# Mutating a minibinder against the manganese transport regulator

The target was the manganese transport regulator from Chloroflexota.

Target sequence: MSFMNMVDKDKLSRATEDYLKSIYELERENSPVSTNALALKMGFAPSSITGMLKKISTNSPTLINYEARKGVVLTNVGQKVALEIIRHHRLIELYLTKALGYSSDKVHEEADRLEHVISEEFEDKIALILGDPKIDPHGEPIPSKDDTIIDKDQ

Starting binder: NITVEESIELFPLYRPAQEQLLSDLINDPESSEEDIKDQIRSMKRAKKYFKKEIKKLKKEEAAAQ

Computed backbone of the complex, before any changes:
């Protein structure tokens, strides 16, 4: 079994990662994030949102704090996971535009799919080759590597 | 900007990500057939692009010698 497979054995599902990213983005506007806001953003029925939030809230380590009628917030660990996915997304957008000539119209959808599956080695090499970029092709900030590191002593 | 050489160095790391995405799409019952076809097309496009760029780079290196 490769080193990458050993590192990936605790990997969160794609669906969980999409939820954490969406909660992070909405939390910038209002916190706690309501289930209705999350349903609208993700295009799912509110009952599906509630079911998934209950499932995610059983995760160890704890990624969200969810209370019916109050909404959801990310824990520190949940925020770090969301920031890592956003960093993957924005770095892969730069690779696709600069290396493969993707148009800005098409790059976002491809990056959304790839953000969940790129390796740490690929992420690190993109960042190295591009000079640790701070801004993506759309002018959005790229989270630093340090922003994504989970500090166990916290 | 990224050089052709740098882009080629990244492709061996990019291809496994594309393969993992295709595997995930095939194994996800909510994936459509069109999503799978789109991913296969994306992988073929990337392979064709890098094959062309490697050939172009080799031609330029030969001319410089």
């Amino acid at each position: 079994m490769s080193f990458m497979n050993m590192v990936d054995k605790d990997k969160l599902s794609r669906a969980t990662e999409d939820y954490l990213k969406s909660i992070y983005e909405l939390e910038r506007e209002n916190s706690p994030v309501s289930t209705n806001a999350l349903a609208l953003k993700m295009g799912f029925a509110p009952s599906s949102i509630t079911g998934m939030l209950k499932k995610i809230s059983t995760n160890s380590p704890t990624l969200i704090n969810y209370e019916a009628r109050k909404g959801v917030v990310l824990t520190n660990v949940g925020q770090k996971v969301a920031l890592e996915i956003i960093r993957h997304h924005r770095l892969i957008e730069l690779y696709l535009t600069k290396a493969l000539g993707y148009s800005s119209d098409k790059v976002h959808e491809e990056a959304d799919r790839l953000e969940h599956v790129i390796s740490e080695e690929f992420e690190d090499k993109i960042a190295l080759i591009l000079g640790d970029p701070k801004i993506d092709p759309h002018g959005e900030p790229i989270p630093s590597k340090d922003d994504t590191i989970i500090d166990k002593d916290q | 900007n990224i050089t052709v050489e740098e882009s080629i160095e990244l492709f061996p790391l990019y291809r496994p990500a594309q393969e993992q995405l295709l595997s995930d799409l095939i194994n996800d019952p909510e994936s459509s057939e069109e999503d799978i076809k789109d991913q296969i097309r994306s992988m073929k496009r990337a392979k064709k692009y890098f094959k062309k760029e490697i050939k172009k780079l080799k031609k330029e290196e030969a001319a410089a010698q």

All structures and outcomes below were computed from models of the binding interface, not measured.

## I2L, E6I, L10F and F11A

In the starting design, binder I2 lay against target Y95, K98, A99 and I129, and E6 against I129. Binder L10 sat among target Y95, F122, K125, I126 and I129, while F11 grazed Y95. The variant containing these mutations was predicted to bind far more loosely. It could not be placed reliably on the target. Phenylalanine may have crowded the site around position 10, but no mutation was isolated.

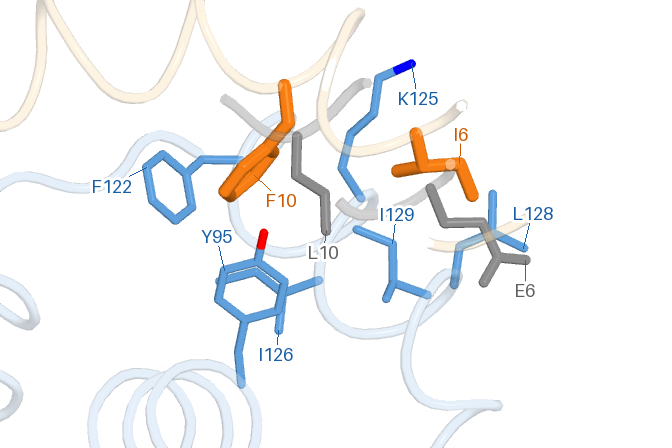
L10F and E6I near target Y95, F122, K125, I126 and I129, with old side chains gray, new ones orange and target residues blue. Here and below, any dashes link polar atoms that lie close in one sampled model; some don't hold up in repeat predictions, and the text doesn't count them.

## Q18Y

Binder Q18, on helix 1, only brushed target L114. Swapping in tyrosine gave a weaker predicted binder, with no dependable binding geometry. The position may lack room for a rigid aromatic ring.

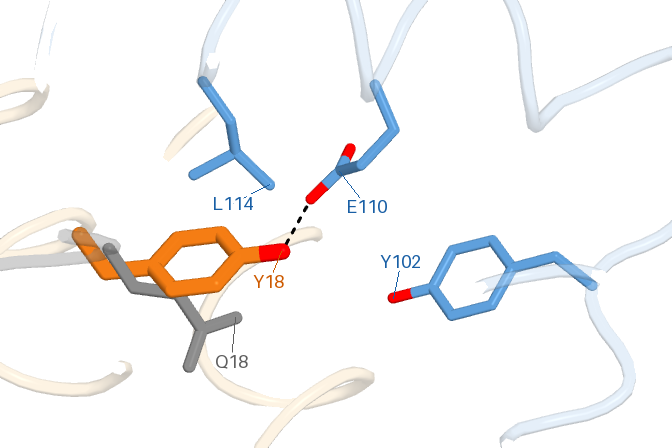
Q18Y with target Y102, E110 and L114.

## L10H and A17G

Binder L10 occupied its largely hydrophobic site, and A17 rested on target V117 and I118. The pair was predicted to reduce affinity. The binder shifted to a different pose, where H10 just reached target E121 and G17 had no lasting contact. Histidine is more polar than leucine, and glycine removes a methyl group and destabilizes helices, so either could have contributed.

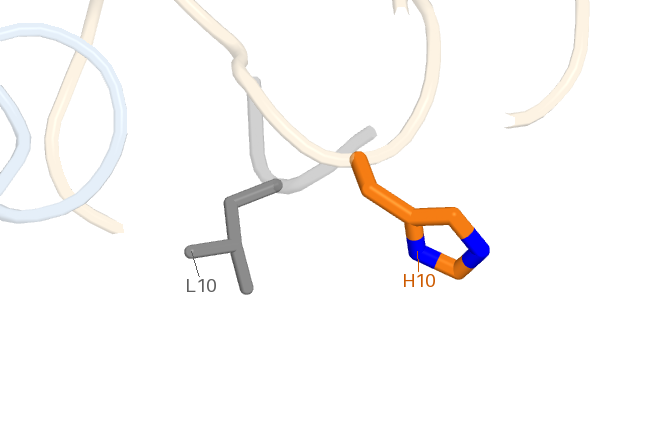
L10H, with the old binder laid onto the new pose and no target residue close enough to draw.

## Y14I and D35Y

Binder Y14 contacted target Y95, L96, L100 and F122, whereas D35, on helix 2, stayed clear of the target. This variant bound much more loosely in the prediction, and its placement was uncertain. Isoleucine branches close to the backbone and may have fitted this patch poorly, although D35Y could not be excluded.

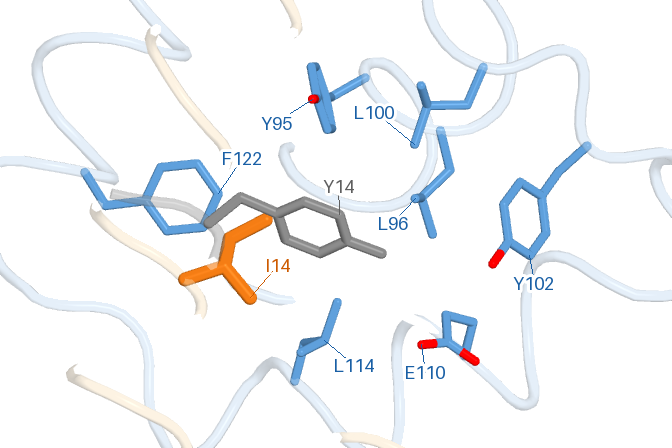
Y14I among target Y95, L96, L100 and F122.

## E9D, Y14R, L21K and F50Y

Binder E9 grazed target I129, and Y14 covered its hydrophobic patch. Binder L21 leaned on target R113 and L114, and F50 on L100. With these mutations, the binder ended up far weaker in the model. No trustworthy pose emerged. Plausibly, Y14R put a charge into a nonpolar site and L21K put one beside the similarly charged target R113.

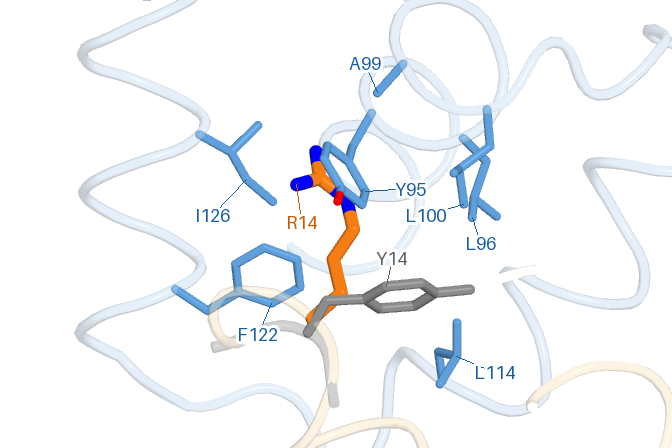
Y14R near target Y95, L96, L100 and F122, with the variant laid onto the earlier design's pose.

## F50L

Binder F50, on helix 2, lay against target L100. Leucine here was predicted to enhance affinity greatly, and the variant became the current lead. Yet L50 made no persistent contact with the target. Neighboring binder Y49 gained contact with target G101 and lost its hydrogen bond to the A99 backbone. Removing the bulky phenyl ring may have let helix 2 settle better, though the contacts alone did not explain so large a gain.

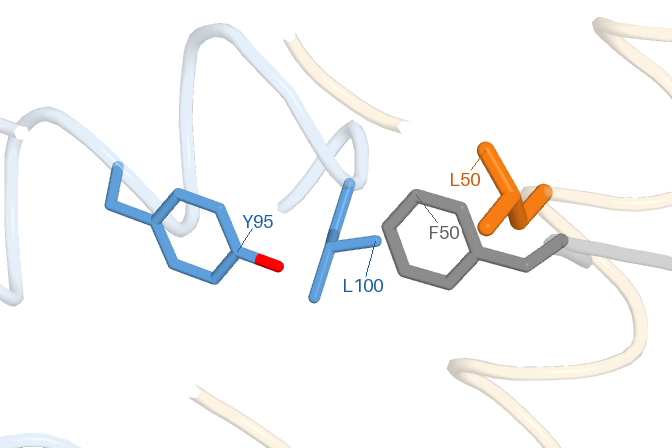
F50L with target Y95 and L100.

## Y49F and L50H

Binder Y49 touched target L100 and G101, while L50 stood apart. The sequence containing both mutations was predicted to bind more tightly and became the current lead. F49 extended its contacts to target Y102, and H50 reached L100. Binder Q18 met target L114, E53 met L100, and Q39 hydrogen-bonded to R113. Some contacts disappeared, including the hydrogen bond from binder S42 to target Y102. The pair may have fitted better around target L100 and the adjoining loop, but neither mutation could be credited alone.

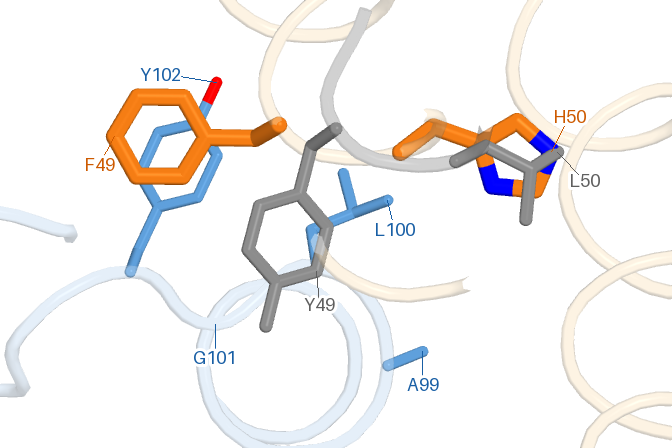
Y49F and L50H beside target A99, L100, G101 and Y102.

## L10F, F11W, L13I and F49K

Binder L10 now touched target Y95, K125, I126 and I129, and F11 touched L100. Binder L13 lay along target E121, F122 and K125, and F49 along L100, G101 and Y102. Swapping in all four produced a much weaker predicted binder. F10 kept only target Y95 and I129, W11 stayed on L100, I13 lost E121, and K49 lost G101. Binder A17 moved from target V117 and I118 to F122, suggesting that the altered side chains had unseated helix 1.

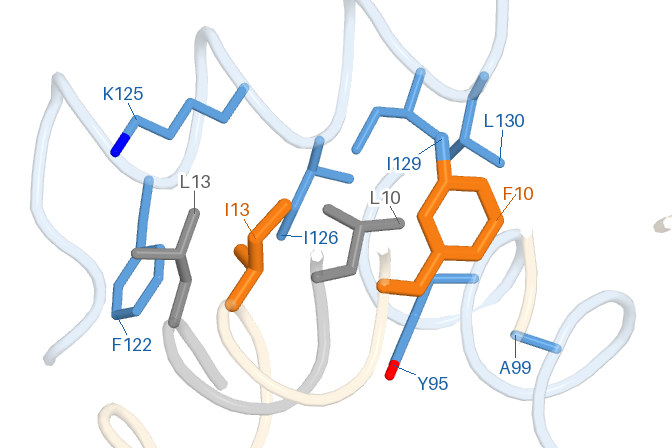
L10F and L13I near target Y95, F122, K125, I126 and I129.

## P12S, Q20K, Q39T and E53R

Binder P12 was away from the target, and Q20 rested on target V117. Binder Q39 hydrogen-bonded to target R113, and E53 touched L100. The set was computed to enhance affinity, and all four mutations passed into the current lead.

R53 hydrogen-bonded to the backbone of target K98 and lay against A99 and L100. S12 remained out of contact, K20 and T39 only skimmed the old partners, and binder L21 lost target L114. Arginine suits the exposed carbonyls at the end of a target helix, and replacing proline may have steadied binder helix 1. Both explanations remained inferences, since the mutations came together.

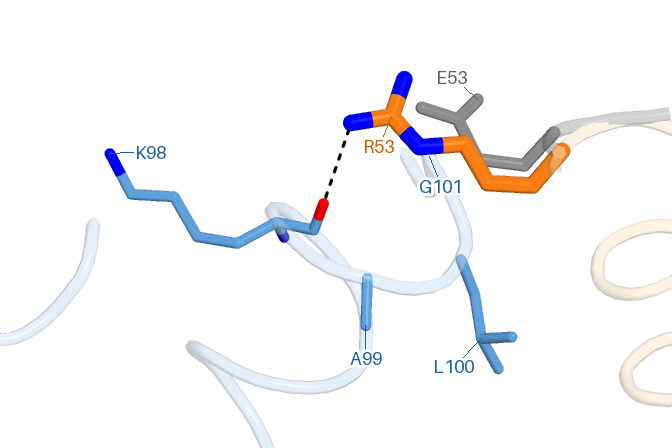
E53R with target K98, A99, L100 and G101.

## T39V

Binder T39 made slight contact with target R113. The valine variant was predicted to bind about as tightly as the current lead and was not kept. V39 sat more fully against target R113, while binder I2 lost target I129. Trading a hydroxyl for a methyl apparently mattered little here.

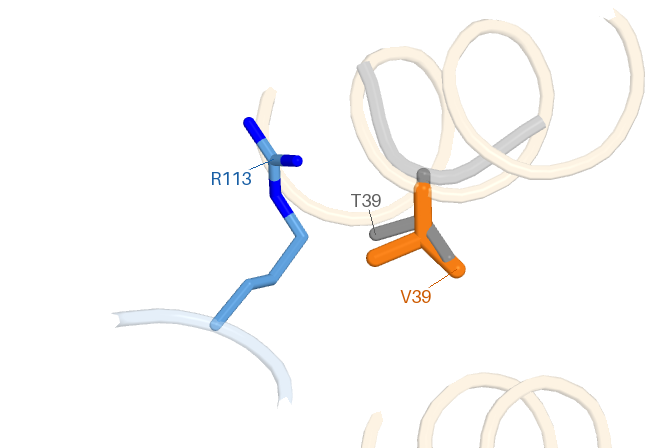
T39V beside target R113.

## D24N

Binder D24 lightly touched target R14 and V117. With asparagine swapped in, modelled binding resembled that of the current lead, which was retained. N24 brushed only target V117, suggesting that the negative charge near R14 had contributed little.

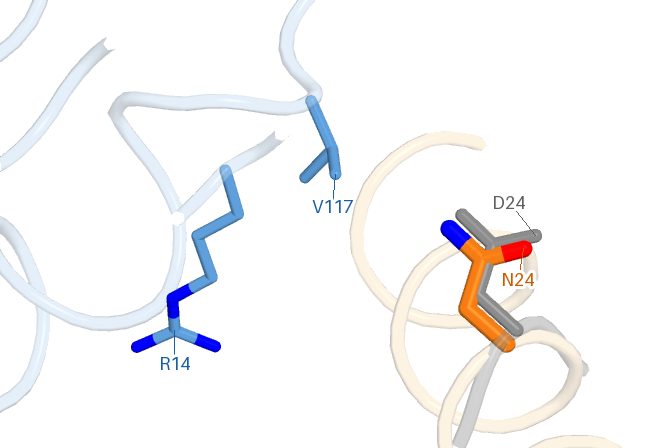
D24N with target R14 and V117.

## I2V and L25F

Binder I2, in the N-terminal loop, contacted target A99, I129 and L130, and L25 grazed target R14. The pair was roughly neutral for predicted affinity and was not adopted. V2 kept only target A99, F25 made no stable contact, and binder L21 picked up target V117. The loop's reach to target I129 and L130 thus seemed dispensable.

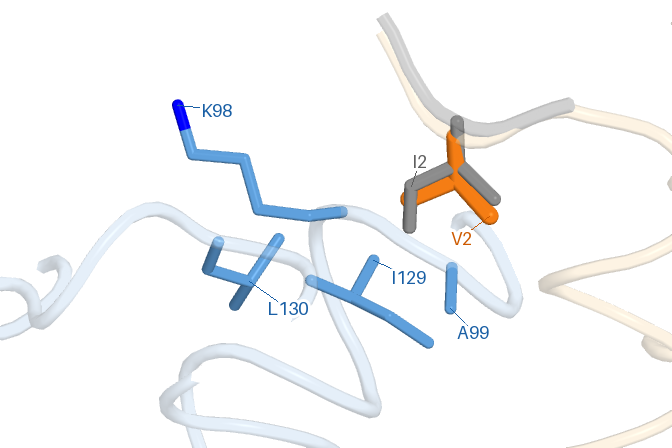
I2V near target K98, A99, I129 and L130.

## E6Q, P16K, F49D and A63E

Binder E6 touched target I129, and F49 spanned target L100, G101 and Y102. Binder P16 and A63 were off the interface. The variant bound with essentially unchanged tightness in the model, so the current lead stood. Q6 kept target I129, D49 kept only Y102, and K16 and E63 made no lasting contacts. Binder A46 lost its backbone hydrogen bond to target Y102 and A17 lost V117, but Y14 gained L100 and L21 gained L114. Either the ring at position 49 was inessential or other changes offset its loss.

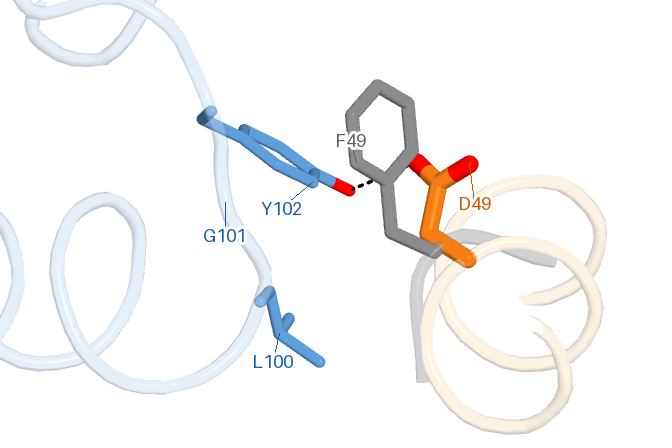
F49D with target L100, G101 and Y102.

## T39W and H50V

Binder T39 skimmed target R113, and H50 rested on target L100. These swaps left a far weaker predicted binder. W39 found no steady partner, V50 still touched target L100, and binder Y14 lost target L96. Tryptophan's bulk or valine's poor helix propensity might have been responsible, but the small contact changes did not account for the drop.

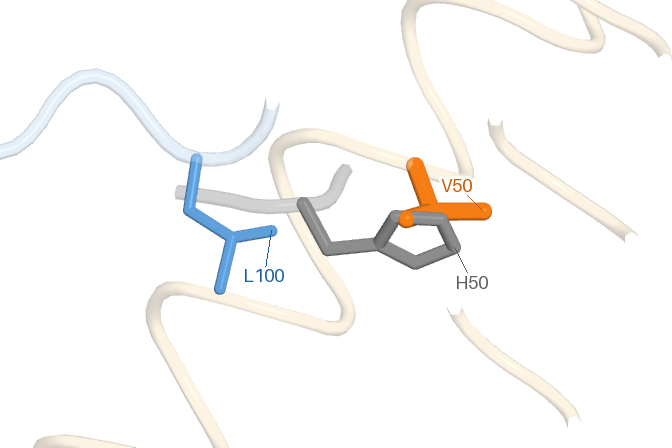
H50V beside target L100.

## L10F, Y14S, F49Y and R53N

Binder L10 filled the site between target Y95, F122, K125, I126 and I129. Binder Y14 touched target Y95, L96, L114 and F122 and hydrogen-bonded to E110. Binder F49 and R53 together covered target K98 through Y102. The combination was predicted to reduce affinity sharply, and no reliable pose was found. Serine probably left the patch beneath position 14 uncovered, while L10F appeared in yet another large loss, again alongside other mutations.

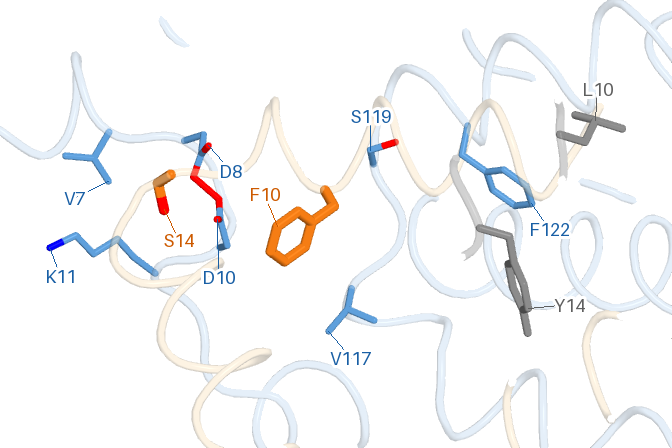
L10F and Y14S with target V7, D8, D10, K11, V117, S119 and F122, the variant being laid onto the earlier design's pose.

## E6D

Binder E6 lay against target I129. The sequence containing aspartate had about the same predicted affinity and did not replace the current lead. D6 preserved the contact, although binder I2 lost target I129. Side-chain length seemed unimportant at this edge.

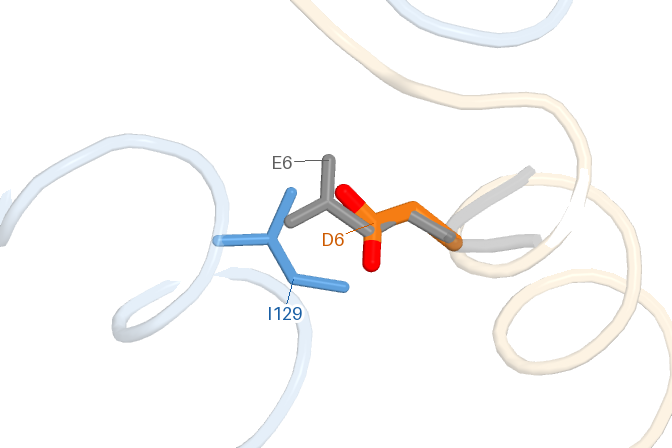
E6D beside target I129.

## S42T

Binder S42, on helix 2, hydrogen-bonded to target E110 and touched R113. With threonine, the binder was expected to bind much like the current lead, so serine stayed. T42 only brushed target Y102 and E110, implying that the hydrogen bond was not essential.

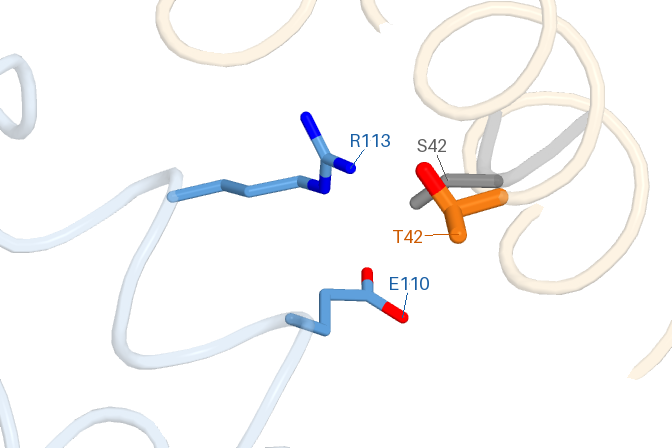
S42T with target E110 and R113.

## Y14L, L21A, K44I and A62E

Binder Y14 covered its hydrophobic patch and hydrogen-bonded to target E110, while L21 leaned on target R113. Binder K44 and A62 did not engage the target. The set was computed to be about affinity-neutral and was not carried forward. L14 retained target Y95, L114 and F122 but lost L96 and the hydrogen bond. A21 grazed target R113 and V117, and I44 and E62 remained clear. Leucine apparently supplied enough nonpolar surface at position 14, in a shape that may have fitted better than isoleucine's.

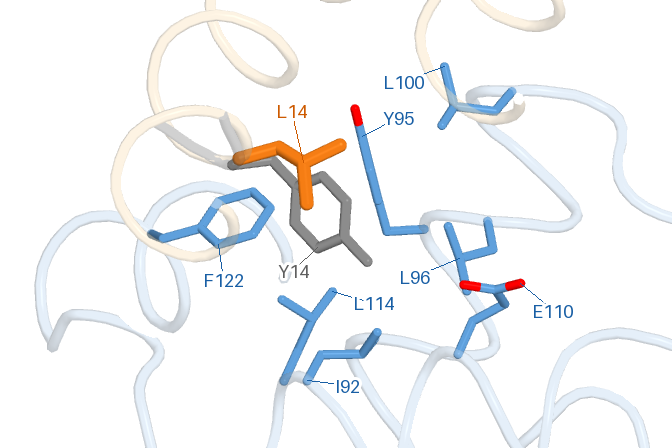
Y14L among target Y95, L96, E110, L114 and F122.

## E6L, L13H, A17G and S42T

Binder E6 touched target I129, and L13 lay along E121, F122 and K125. Binder A17 rested on target V117 and I118, and S42 bonded to E110. The variant was predicted to bind far more loosely, had no well-defined pose and was dropped. Because S42T alone had been neutral, the helix 1 mutations were the likelier cause, with L13H and A17G both eroding a nonpolar face.

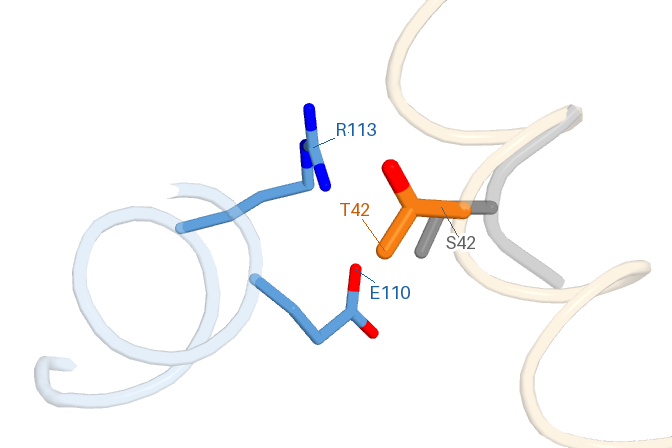
S42T near target E110 and R113, with the variant laid onto the earlier design's pose.

## The final design

Best sequence overall: NITVEESIELFSLYRPAQEKLLSDLINDPESSEEDIKDTIRSMKRAKKFHKKRIKKLKKEEAAAQ

This design differed from the start by P12S, Q20K, Q39T, Y49F, F50H (by way of leucine) and E53R. It was predicted to bind far more tightly, with a confidently modelled interface.

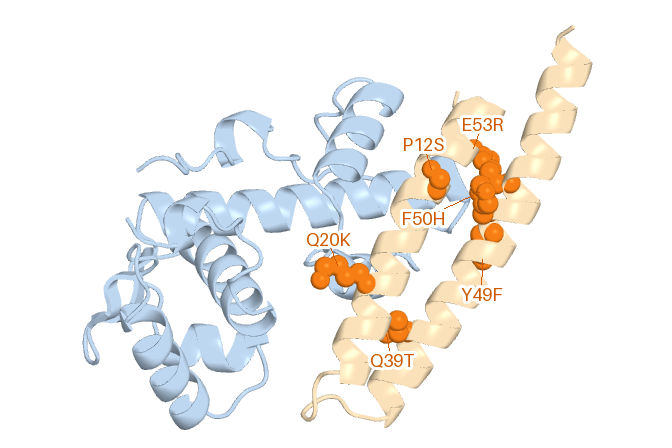
The whole final complex, with the target pale blue, the binder pale orange and side chains that differ from the start as orange spheres.

## What the predictions favor for this target

The predictions favored a nonpolar face on binder helix 1, formed by positions 10, 13, 14 and 17. Leucines at 10 and 13 covered the target surface around F122 and K125, and alanine at 17 fitted against target V117 and I118. Position 14 accepted tyrosine or leucine against target Y95, L114 and F122. Beside this face, binder Q18 and Y14 hydrogen-bonded to target E110, and binder E9 formed a salt bridge with target K125.

On helix 2, the gains accompanied changes facing target K98 through Y102. Leucine was much preferred to phenylalanine at binder position 50, and the best design combined F49, H50 and R53, with the arginine bonding to the target backbone. Binder positions 2, 6, 24, 39 and 42 tolerated conservative changes.

The clearest things to avoid were tyrosine at binder position 18 and phenylalanine at 50, each compared through a single mutation. Other warnings came only from combined mutations: phenylalanine or histidine at 10, isoleucine or histidine at 13, isoleucine, arginine or serine at 14, glycine at 17, and tryptophan at 39 paired with valine at 50.